# Reading an antibody interface on a carboxymuconolactone decarboxylase family protein

The target is a bacterial protein of the carboxymuconolactone decarboxylase family, or possibly one domain of it.

Target sequence: MHEHLPDIYVSFRDRFGAVAAQQDALASAVDAAGPLDAKTTRLVKLGIAVGAQAEGAVRSNVRKALDAGATVAEIEQVILLGLTTRGFPAVVAAWQWMNDVVGERR

Starting antibody Fv: VH: QVQLQESGPGLVKPSETLSLTCAVSGHSIDIFSSLGWIRQPPGRGLEWIGSIYYGGTTRTNPSLKSRATISVDTSKNQFSLKLNSVTAADTAVYYCARHKPGSRAFGYWGQGTLVTVSS VL: DIQLTQSPSFLSASVGDRVTIICRASQGIELQLAWYQQKPGKAPKLLIYAASSLESGVPSRFSGSGSGTEFTLTISSLQPEDFATYYCQQGWNFPLTFGQGTKVEIK

A model of the two together, with the target as the first chain:
Amino acid sequence: MHEHLPDIYVSFRDRFGAVAAQQDALASAVDAAGPLDAKTTRLVKLGIAVGAQAEGAVRSNVRKALDAGATVAEIEQVILLGLTTRGFPAVVAAWQWMNDVVGERR
Amino acid sequence: QVQLQESGPGLVKPSETLSLTCAVSGHSIDIFSSLGWIRQPPGRGLEWIGSIYYGGTTRTNPSLKSRATISVDTSKNQFSLKLNSVTAADTAVYYCARHKPGSRAFGYWGQGTLVTVSS
Amino acid sequence: DIQLTQSPSFLSASVGDRVTIICRASQGIELQLAWYQQKPGKAPKLLIYAASSLESGVPSRFSGSGSGTEFTLTISSLQPEDFATYYCQQGWNFPLTFGQGTKVEIK
């Protein structure tokens, strides 16, 4: 379990352990299905999360992108790509969530 | 049942190109296959050389400094490794392998072939 | 590059013993770890993938656990045929890398 997961997600995984295990297996298989490296994979997943306006997924994928060697500038560019695909409110929200994560790691 | 068999010269002179072929039997190499080469110097650990996806996309170990080329011939159900400009450090048992579907683990391995680089 | 360090490098045990081998990654690799068994003169054989998933045909005395940076292979009751060298391998990022190996000898 990652120390950064919200308590509700930890509780869900504990409650539905077998489901969580299958979800983990699926995630592993998806990440390994092709030649994308870890950094590229996390930046793409971040873009998907920005488009979905999914706060938890944005925060999670910002952390994972940083761990995979992405820079804050690269992460910001991914968020900004939402301007022409999703719109200004989604981008500003994602940018705030990114800044929260970057602030926590200082 | 998938089987892999390496073939190629067991002795290669320094500065020449090491060429190996892996024949795959039991299943066709298809768009869902990813295949790789791993080597093991005598008495040493395992080193990933590279992997290839259908359509020619490859990832190779940067430690080999672009000397490695991996290719696939679906009509012969084979894939190949060429390693240029070999030295004694390239002496190893060479394995071909297939990635487990949906994984970067190697589920199927050939028996291995020793390649010695010597004058 | 992600370095994998196995401990111990060598281990001597009796038939029936519980054996534990540790693999530590130089950075987080989530669940992208595999374990292999290699006998002298043979190719490696996949035992465990995705940290804890048992490969088909592998005896249930083998199990894997861990996530992130620390992973464990356990043999619950060592058998004579388990004399081998064991390797971990990460699949999280390229280049794919292996641990240095753990040689298990049976007393």

The site runs from an alanine-rich helix (Asp24 to Ala32) through a loop (Ala33, Gly34, Pro35, Leu36, Asp37) into a helix bearing Ala38 and Arg42, with Asp67 and Ala68 nearby.

Antibody residues carry H: or L: for the heavy or light chain, and target residues have no prefix. Numbering is sequential along each chain, not an antibody scheme. Each candidate is compared with the parent, the best design so far. All structures and binding outcomes here are computed, not measured.

## The CDR3 loops, from the helix to Ala38

The first candidate is L:p.Gln32Asn + L:p.Trp92Tyr + L:p.Phe94Asn. In the parent, L:Gln32 in CDR-L1 hydrogen-bonds to the Ser28 backbone. In CDR-L3, L:Trp92 lies against Ala38 and Ala68, and L:Phe94 against Pro35 and Asp37. Predicted binding is far weaker, and no reliable pose emerges. Shrinking three contact residues probably costs reach and buried surface, but their shares cannot be separated.

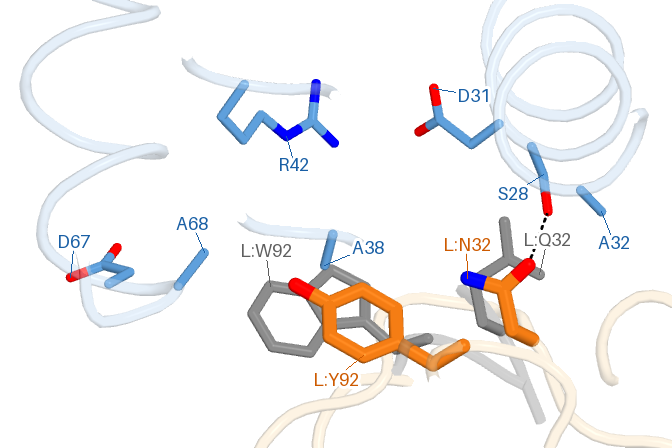
L:p.Trp92Tyr and L:p.Gln32Asn near Ser28, Ala38 and Ala68, with old side chains gray, new ones orange and target residues blue. Throughout, dashed lines are the polar contacts of just the one model drawn; the text goes by what most predictions agree on, which may be fewer bonds.

H:p.Arg104Lys changes a CDR-H3 residue that rests on Ala32 and hydrogen-bonds to the backbone of Asp31, Gly34 and Leu36. The swap is predicted to impair binding, and the pose is uncertain. Lysine keeps the charge, but its single amino group probably cannot span several backbone carbonyls as arginine's broad guanidinium group does.

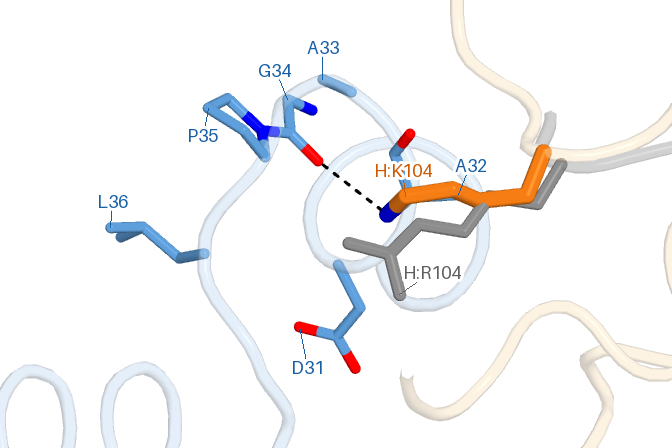
H:p.Arg104Lys beside Asp31, Ala32, Gly34 and Leu36.

L:p.Asn93Phe replaces a CDR-L3 residue that touches Ala38 and hydrogen-bonds to its backbone. This is expected to enhance affinity, and the candidate becomes the parent. The hydrogen bond goes, but the ring covers Ala38 and Ala68, while L:Trp92 leaves Ala68 and gains Asp31, Thr41 and Arg42. The broader packing may account for the gain.

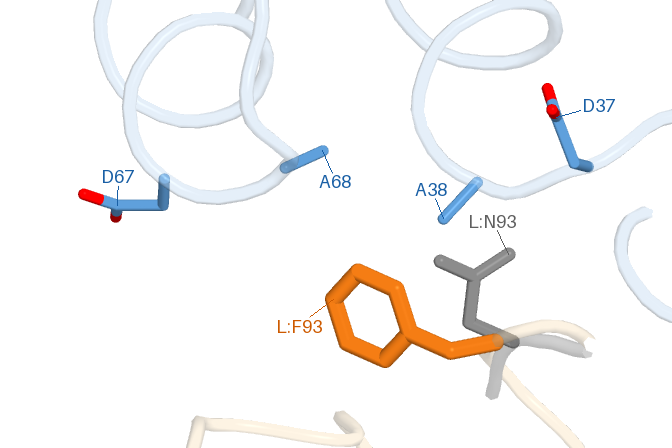
L:p.Asn93Phe near Asp37, Ala38, Asp67 and Ala68.

In H:p.Arg59Gly + H:p.Arg104Pro + L:p.Phe93Leu, the swaps fall on a CDR-H2 hydrogen bond to the Pro35 backbone, the H:Arg104 bonds to Gly34 and Leu36, and the ring over Ala38 and Ala68. The candidate scores far below the parent and cannot be placed with confidence. Neither glycine nor proline has a side-chain hydrogen-bond donor, and proline may also distort CDR-H3, though no swap is isolated here.

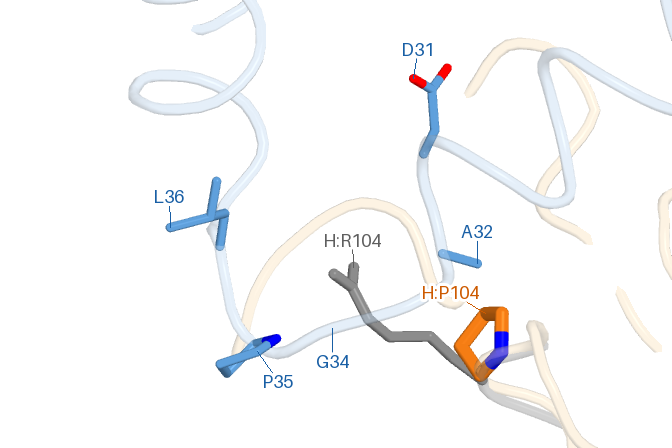
H:p.Arg104Pro, with the variant laid onto the parent's pose, near Ala32, Gly34 and Leu36.

## Around the Gly34–Pro35 loop and its flanking helices

H:p.Tyr53Trp + H:p.Arg104His + L:p.Trp92Phe alters the CDR-H2 ring lying over Gly34 and Pro35, the arginine bonded to the target loop, and the tryptophan touching Asp31, Ala38, Thr41 and Arg42. The set is expected to reduce affinity, and its pose is unresolved. Histidine is shorter than arginine and usually neutral, but the resized rings could matter too.

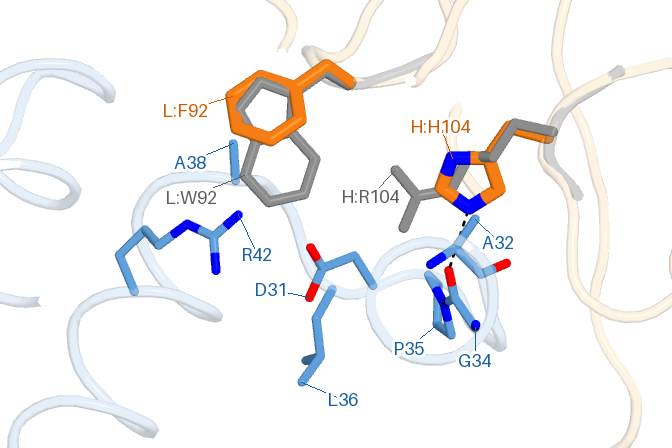
H:p.Arg104His and L:p.Trp92Phe near Asp31, Gly34, Leu36, Ala38 and Arg42.

H:p.Ser103Arg lengthens a CDR-H3 residue that only grazes Ala32. Predicted binding is weaker, although the arginine reaches Ala29. Bringing a charge against an alanine-rich surface without a salt bridge may cost more than the contact returns.

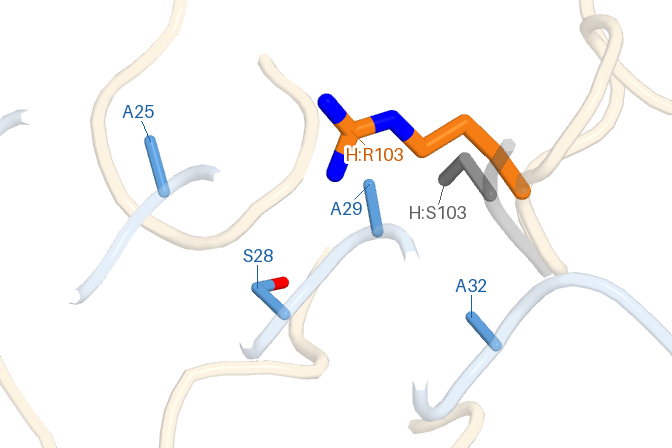
H:p.Ser103Arg beside Ala25, Ser28, Ala29 and Ala32.

L:p.Trp92Arg puts a positive charge where the indole ring meets Asp31, Ala38, Thr41 and Arg42. It scores below the parent, with no dependable pose. Asp31 could attract an arginine, but Arg42 could repel it, and a flexible chain is probably a poor substitute for a flat ring.

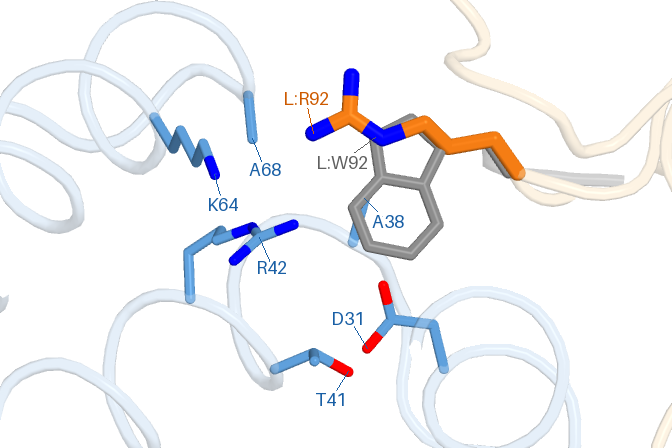
L:p.Trp92Arg among Asp31, Ala38, Thr41 and Arg42.

H:p.Tyr53Arg exchanges the ring covering Gly34 and Pro35. The swap is predicted to be severely damaging, and the model finds no convincing arrangement. Glycine and proline offer a compact, uncharged surface that likely suits an aromatic face much better than a charged group.

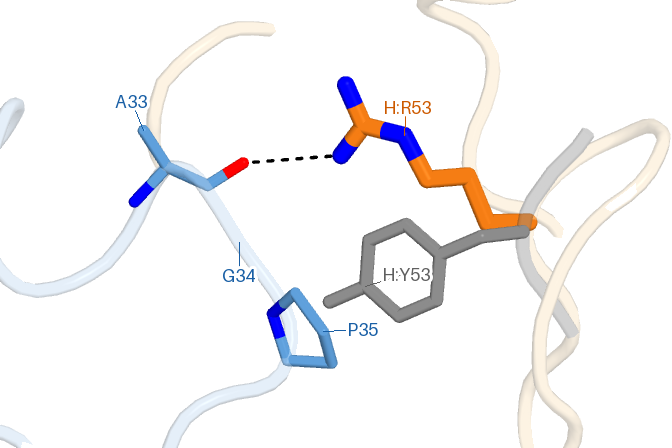
H:p.Tyr53Arg beside Ala33, Gly34 and Pro35.

H:p.Tyr53Gly removes that same cover from Gly34 and Pro35 altogether. This is predicted to impair binding. The glycine makes no lasting contact, and nearby H:Thr57 loses Pro35 as well, suggesting that the tyrosine helps seat CDR-H2 on the loop.

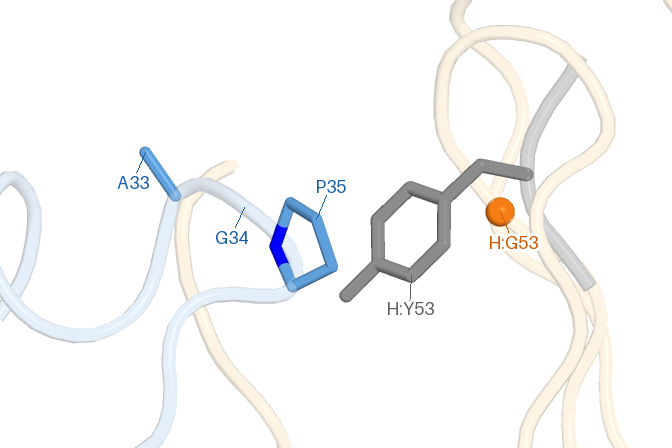
H:p.Tyr53Gly beside Ala33, Gly34 and Pro35.

H:p.Arg59Met + H:p.Arg104His + L:p.Phe94Tyr replaces both arginines that bond to the loop backbone and adds a hydroxyl to the ring touching Asp37. Predicted binding is weaker, and the pose is in doubt. Methionine cannot donate the bond to Pro35, and histidine may fall short of Gly34 and Leu36. The tyrosine's own effect is unknown.

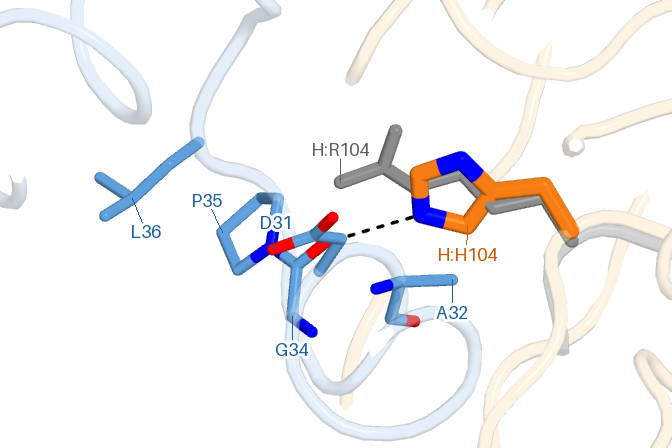
H:p.Arg104His near Asp31, Ala32, Gly34 and Leu36.

L:p.Trp92Thr sets a small, branched residue in place of the ring against Asp31, Ala38, Thr41 and Arg42. Affinity is expected to fall sharply, and no trustworthy pose results. Threonine is probably too short to fill the space between the two helices.

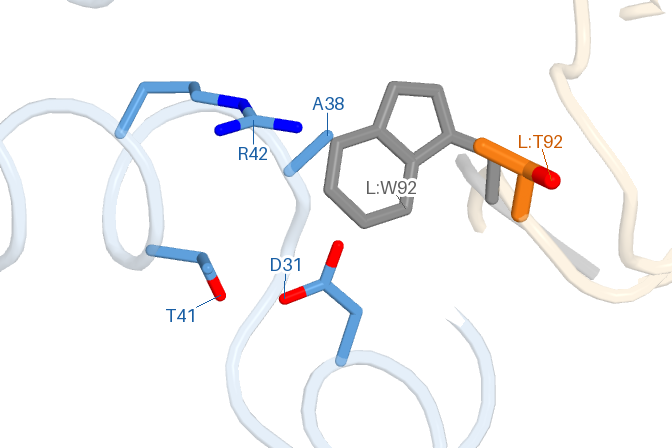
L:p.Trp92Thr near Asp31, Ala38, Thr41 and Arg42.

## The helix face and the surrounding CDRs

H:p.Gly102Phe adds a side chain where CDR-H3 just brushes Ser28, Ala29 and Ala32. The swap is predicted to improve binding and joins L:Phe93 in the new parent. The ring settles against Ala29 and Ala33. Their small methyl groups plausibly leave room for it and offer nonpolar surface that glycine could not bury.

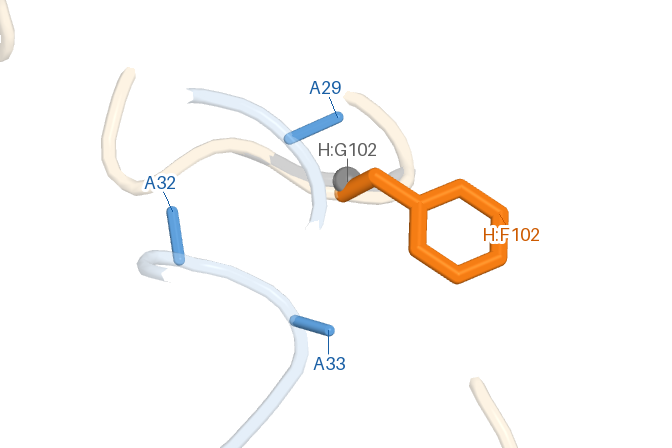
H:p.Gly102Phe beside Ala29, Ala32 and Ala33.

H:p.Tyr53Val + H:p.Arg59Asn + H:p.Arg104Lys changes the ring over Gly34 and Pro35 together with the arginines bonded to Pro35, Gly34 and Leu36. The candidate scores far below the parent, its placement uncertain. Lysine at H:104 is already unfavorable alone, and the two shorter side chains may loosen the hold on the loop further.

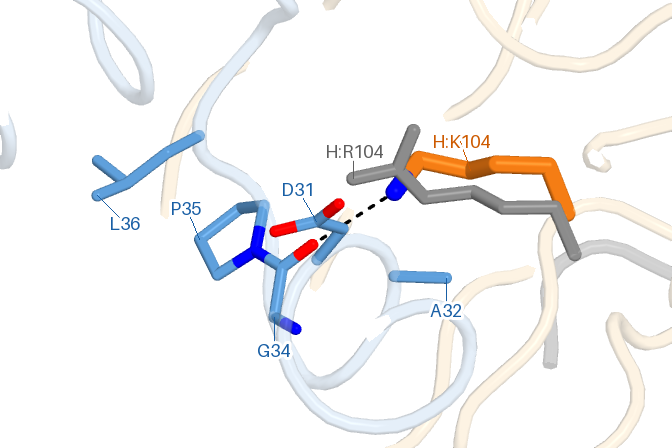
H:p.Arg104Lys near Ala32, Gly34, Pro35 and Leu36.

L:p.Gln32Asn, now by itself, shortens a residue that hydrogen-bonds to both the backbone and side chain of Ser28. It is expected to reduce affinity. Asparagine only skims Ser28 and Ala32. With one methylene fewer, it seems unable either to keep the bonds or to offer close packing instead.

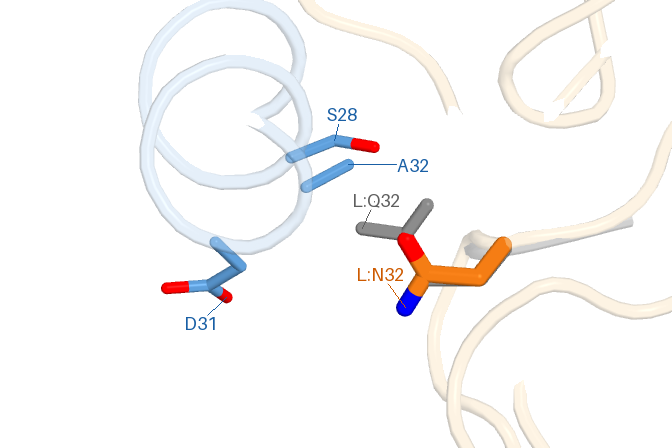
L:p.Gln32Asn near Ser28, Asp31 and Ala32.

L:p.Trp92Phe, also alone, puts a smaller aromatic ring at the position touching Asp31, Ala38, Thr41 and Arg42. Predicted binding is weaker. Phenylalanine keeps only Ala38. Elsewhere, H:Arg104 regains its bond to the Asp31 backbone and L:Leu31 meets Ser28, but these apparently do not repay the lost coverage in this parent.

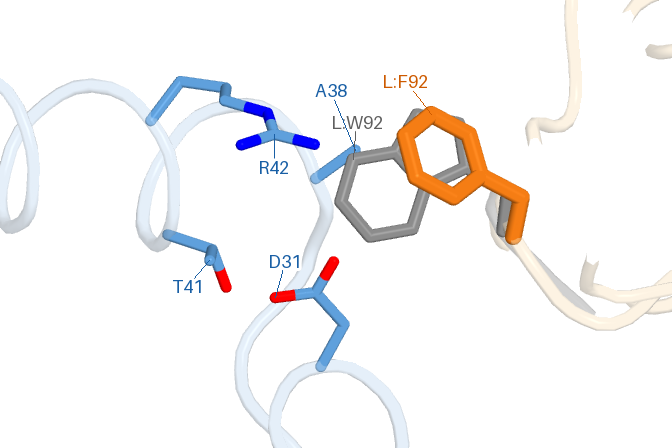
L:p.Trp92Phe among Asp31, Ala38, Thr41 and Arg42.

H:p.Ser34Ala removes a hydroxyl from a CDR-H1 residue that has no consistent target contact. The swap is predicted to be tolerated, scoring about level with the parent, and is not carried forward. Alanine also stays clear of the target, which fits the lack of change.

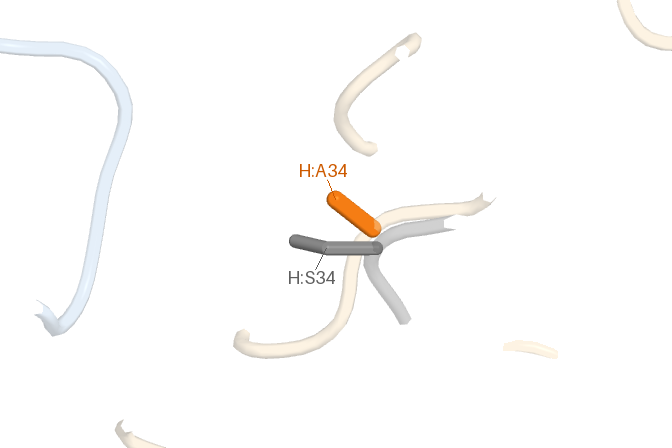
H:p.Ser34Ala, with no target residue close enough to be drawn.

L:p.Gln32Leu + L:p.Trp92Tyr + L:p.Phe93Asp replaces the glutamine bonded to Ser28, the tryptophan between the helices, and the ring over Ala38 and Ala68. The combination is predicted to be advantageous, and all three swaps pass into the new parent.

L:Leu32 nestles against Ser28 and Ala32, and L:Tyr92 keeps only Ala38. L:Asp93 touches Ala38 and hydrogen-bonds to its backbone, though it sits near the like-charged Asp37. H:Arg104 bonds to the Asp31 backbone again, while L:Glu30 gains a hydrogen bond to Ser28 and contact with Asp31. A closer fit along the helix may offset the smaller ring, but no single swap can take the credit. L:Tyr92 also appears in the much weaker first candidate, so its neighbors may matter.

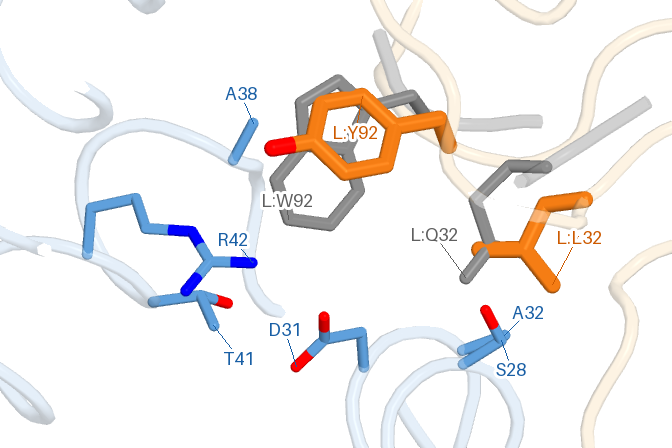
L:p.Trp92Tyr and L:p.Gln32Leu near Ser28, Ala32, Ala38 and Arg42.

H:p.Thr57Met + H:p.Phe102Gln + L:p.Asp93Asn changes the threonine touching Pro35, the ring on Ala29 and Ala33, and the aspartate bonded to Ala38. Predicted binding is much weaker, so the parent stands. Methionine still touches Pro35, asparagine keeps the Ala38 contacts without the charge near Asp37, and glutamine holds Ala29 but loses Ala33. Losing the ring is a plausible contributor, but these modest contact changes do not explain so large a drop.

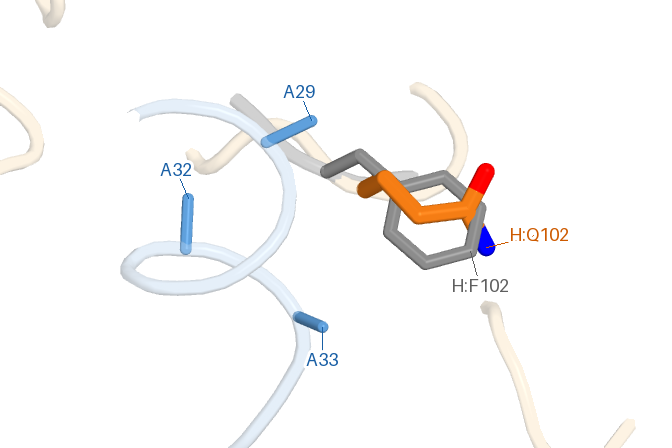
H:p.Phe102Gln beside Ala29, Ala32 and Ala33.

## What the target asks of a binder

Relative to the start, the best design carries H:p.Gly102Phe + L:p.Gln32Leu + L:p.Trp92Tyr + L:p.Asn93Asp. Its predicted binding is far stronger, and its interface is modelled with moderate confidence.

Final antibody Fv: VH: QVQLQESGPGLVKPSETLSLTCAVSGHSIDIFSSLGWIRQPPGRGLEWIGSIYYGGTTRTNPSLKSRATISVDTSKNQFSLKLNSVTAADTAVYYCARHKPFSRAFGYWGQGTLVTVSS VL: DIQLTQSPSFLSASVGDRVTIICRASQGIELLLAWYQQKPGKAPKLLIYAASSLESGVPSRFSGSGSGTEFTLTISSLQPEDFATYYCQQGYDFPLTFGQGTKVEIK

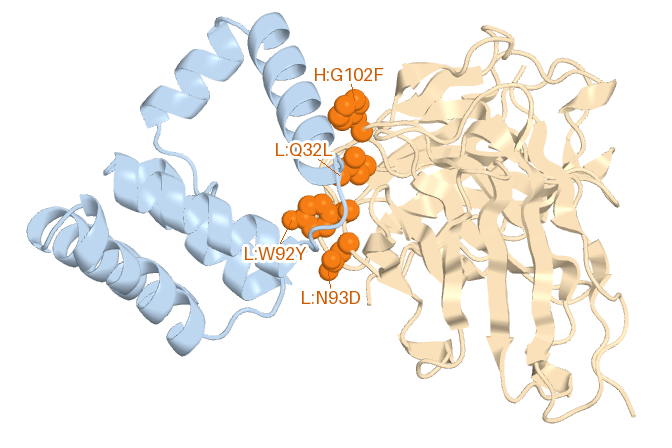
The whole final complex, with the target pale blue, the binder pale orange and side chains that differ from the start as orange spheres.

At the target loop, the predictions favor an aromatic cover and long hydrogen-bond donors. H:Tyr53 lies over Gly34 and Pro35, and H:Arg104 bonds to the backbone of Asp31, Gly34 and Leu36, a role in which even lysine scores worse. H:Thr57, H:Arg59 and L:Phe94 also meet Pro35, although none is tested alone.

Along the helix, they favor nonpolar side chains with enough reach: phenylalanine at H:102 for Ala29 and Ala33 and, within a combination, leucine at L:32 for Ser28 and Ala32. The untested L:Glu30 keeps a salt bridge to Arg42.

Near Ala38, they favor a large aromatic residue at L:92, either tryptophan or, alongside L:Leu32 and L:Asp93, tyrosine. L:93 can offer packing through phenylalanine or, in that same combination, a backbone hydrogen bond through aspartate.

The predictions argue against introducing arginine at H:53, H:103 or L:92, stripping the ring from H:53, shrinking L:92 on its own, shortening L:32 to asparagine, and giving up H:Arg104.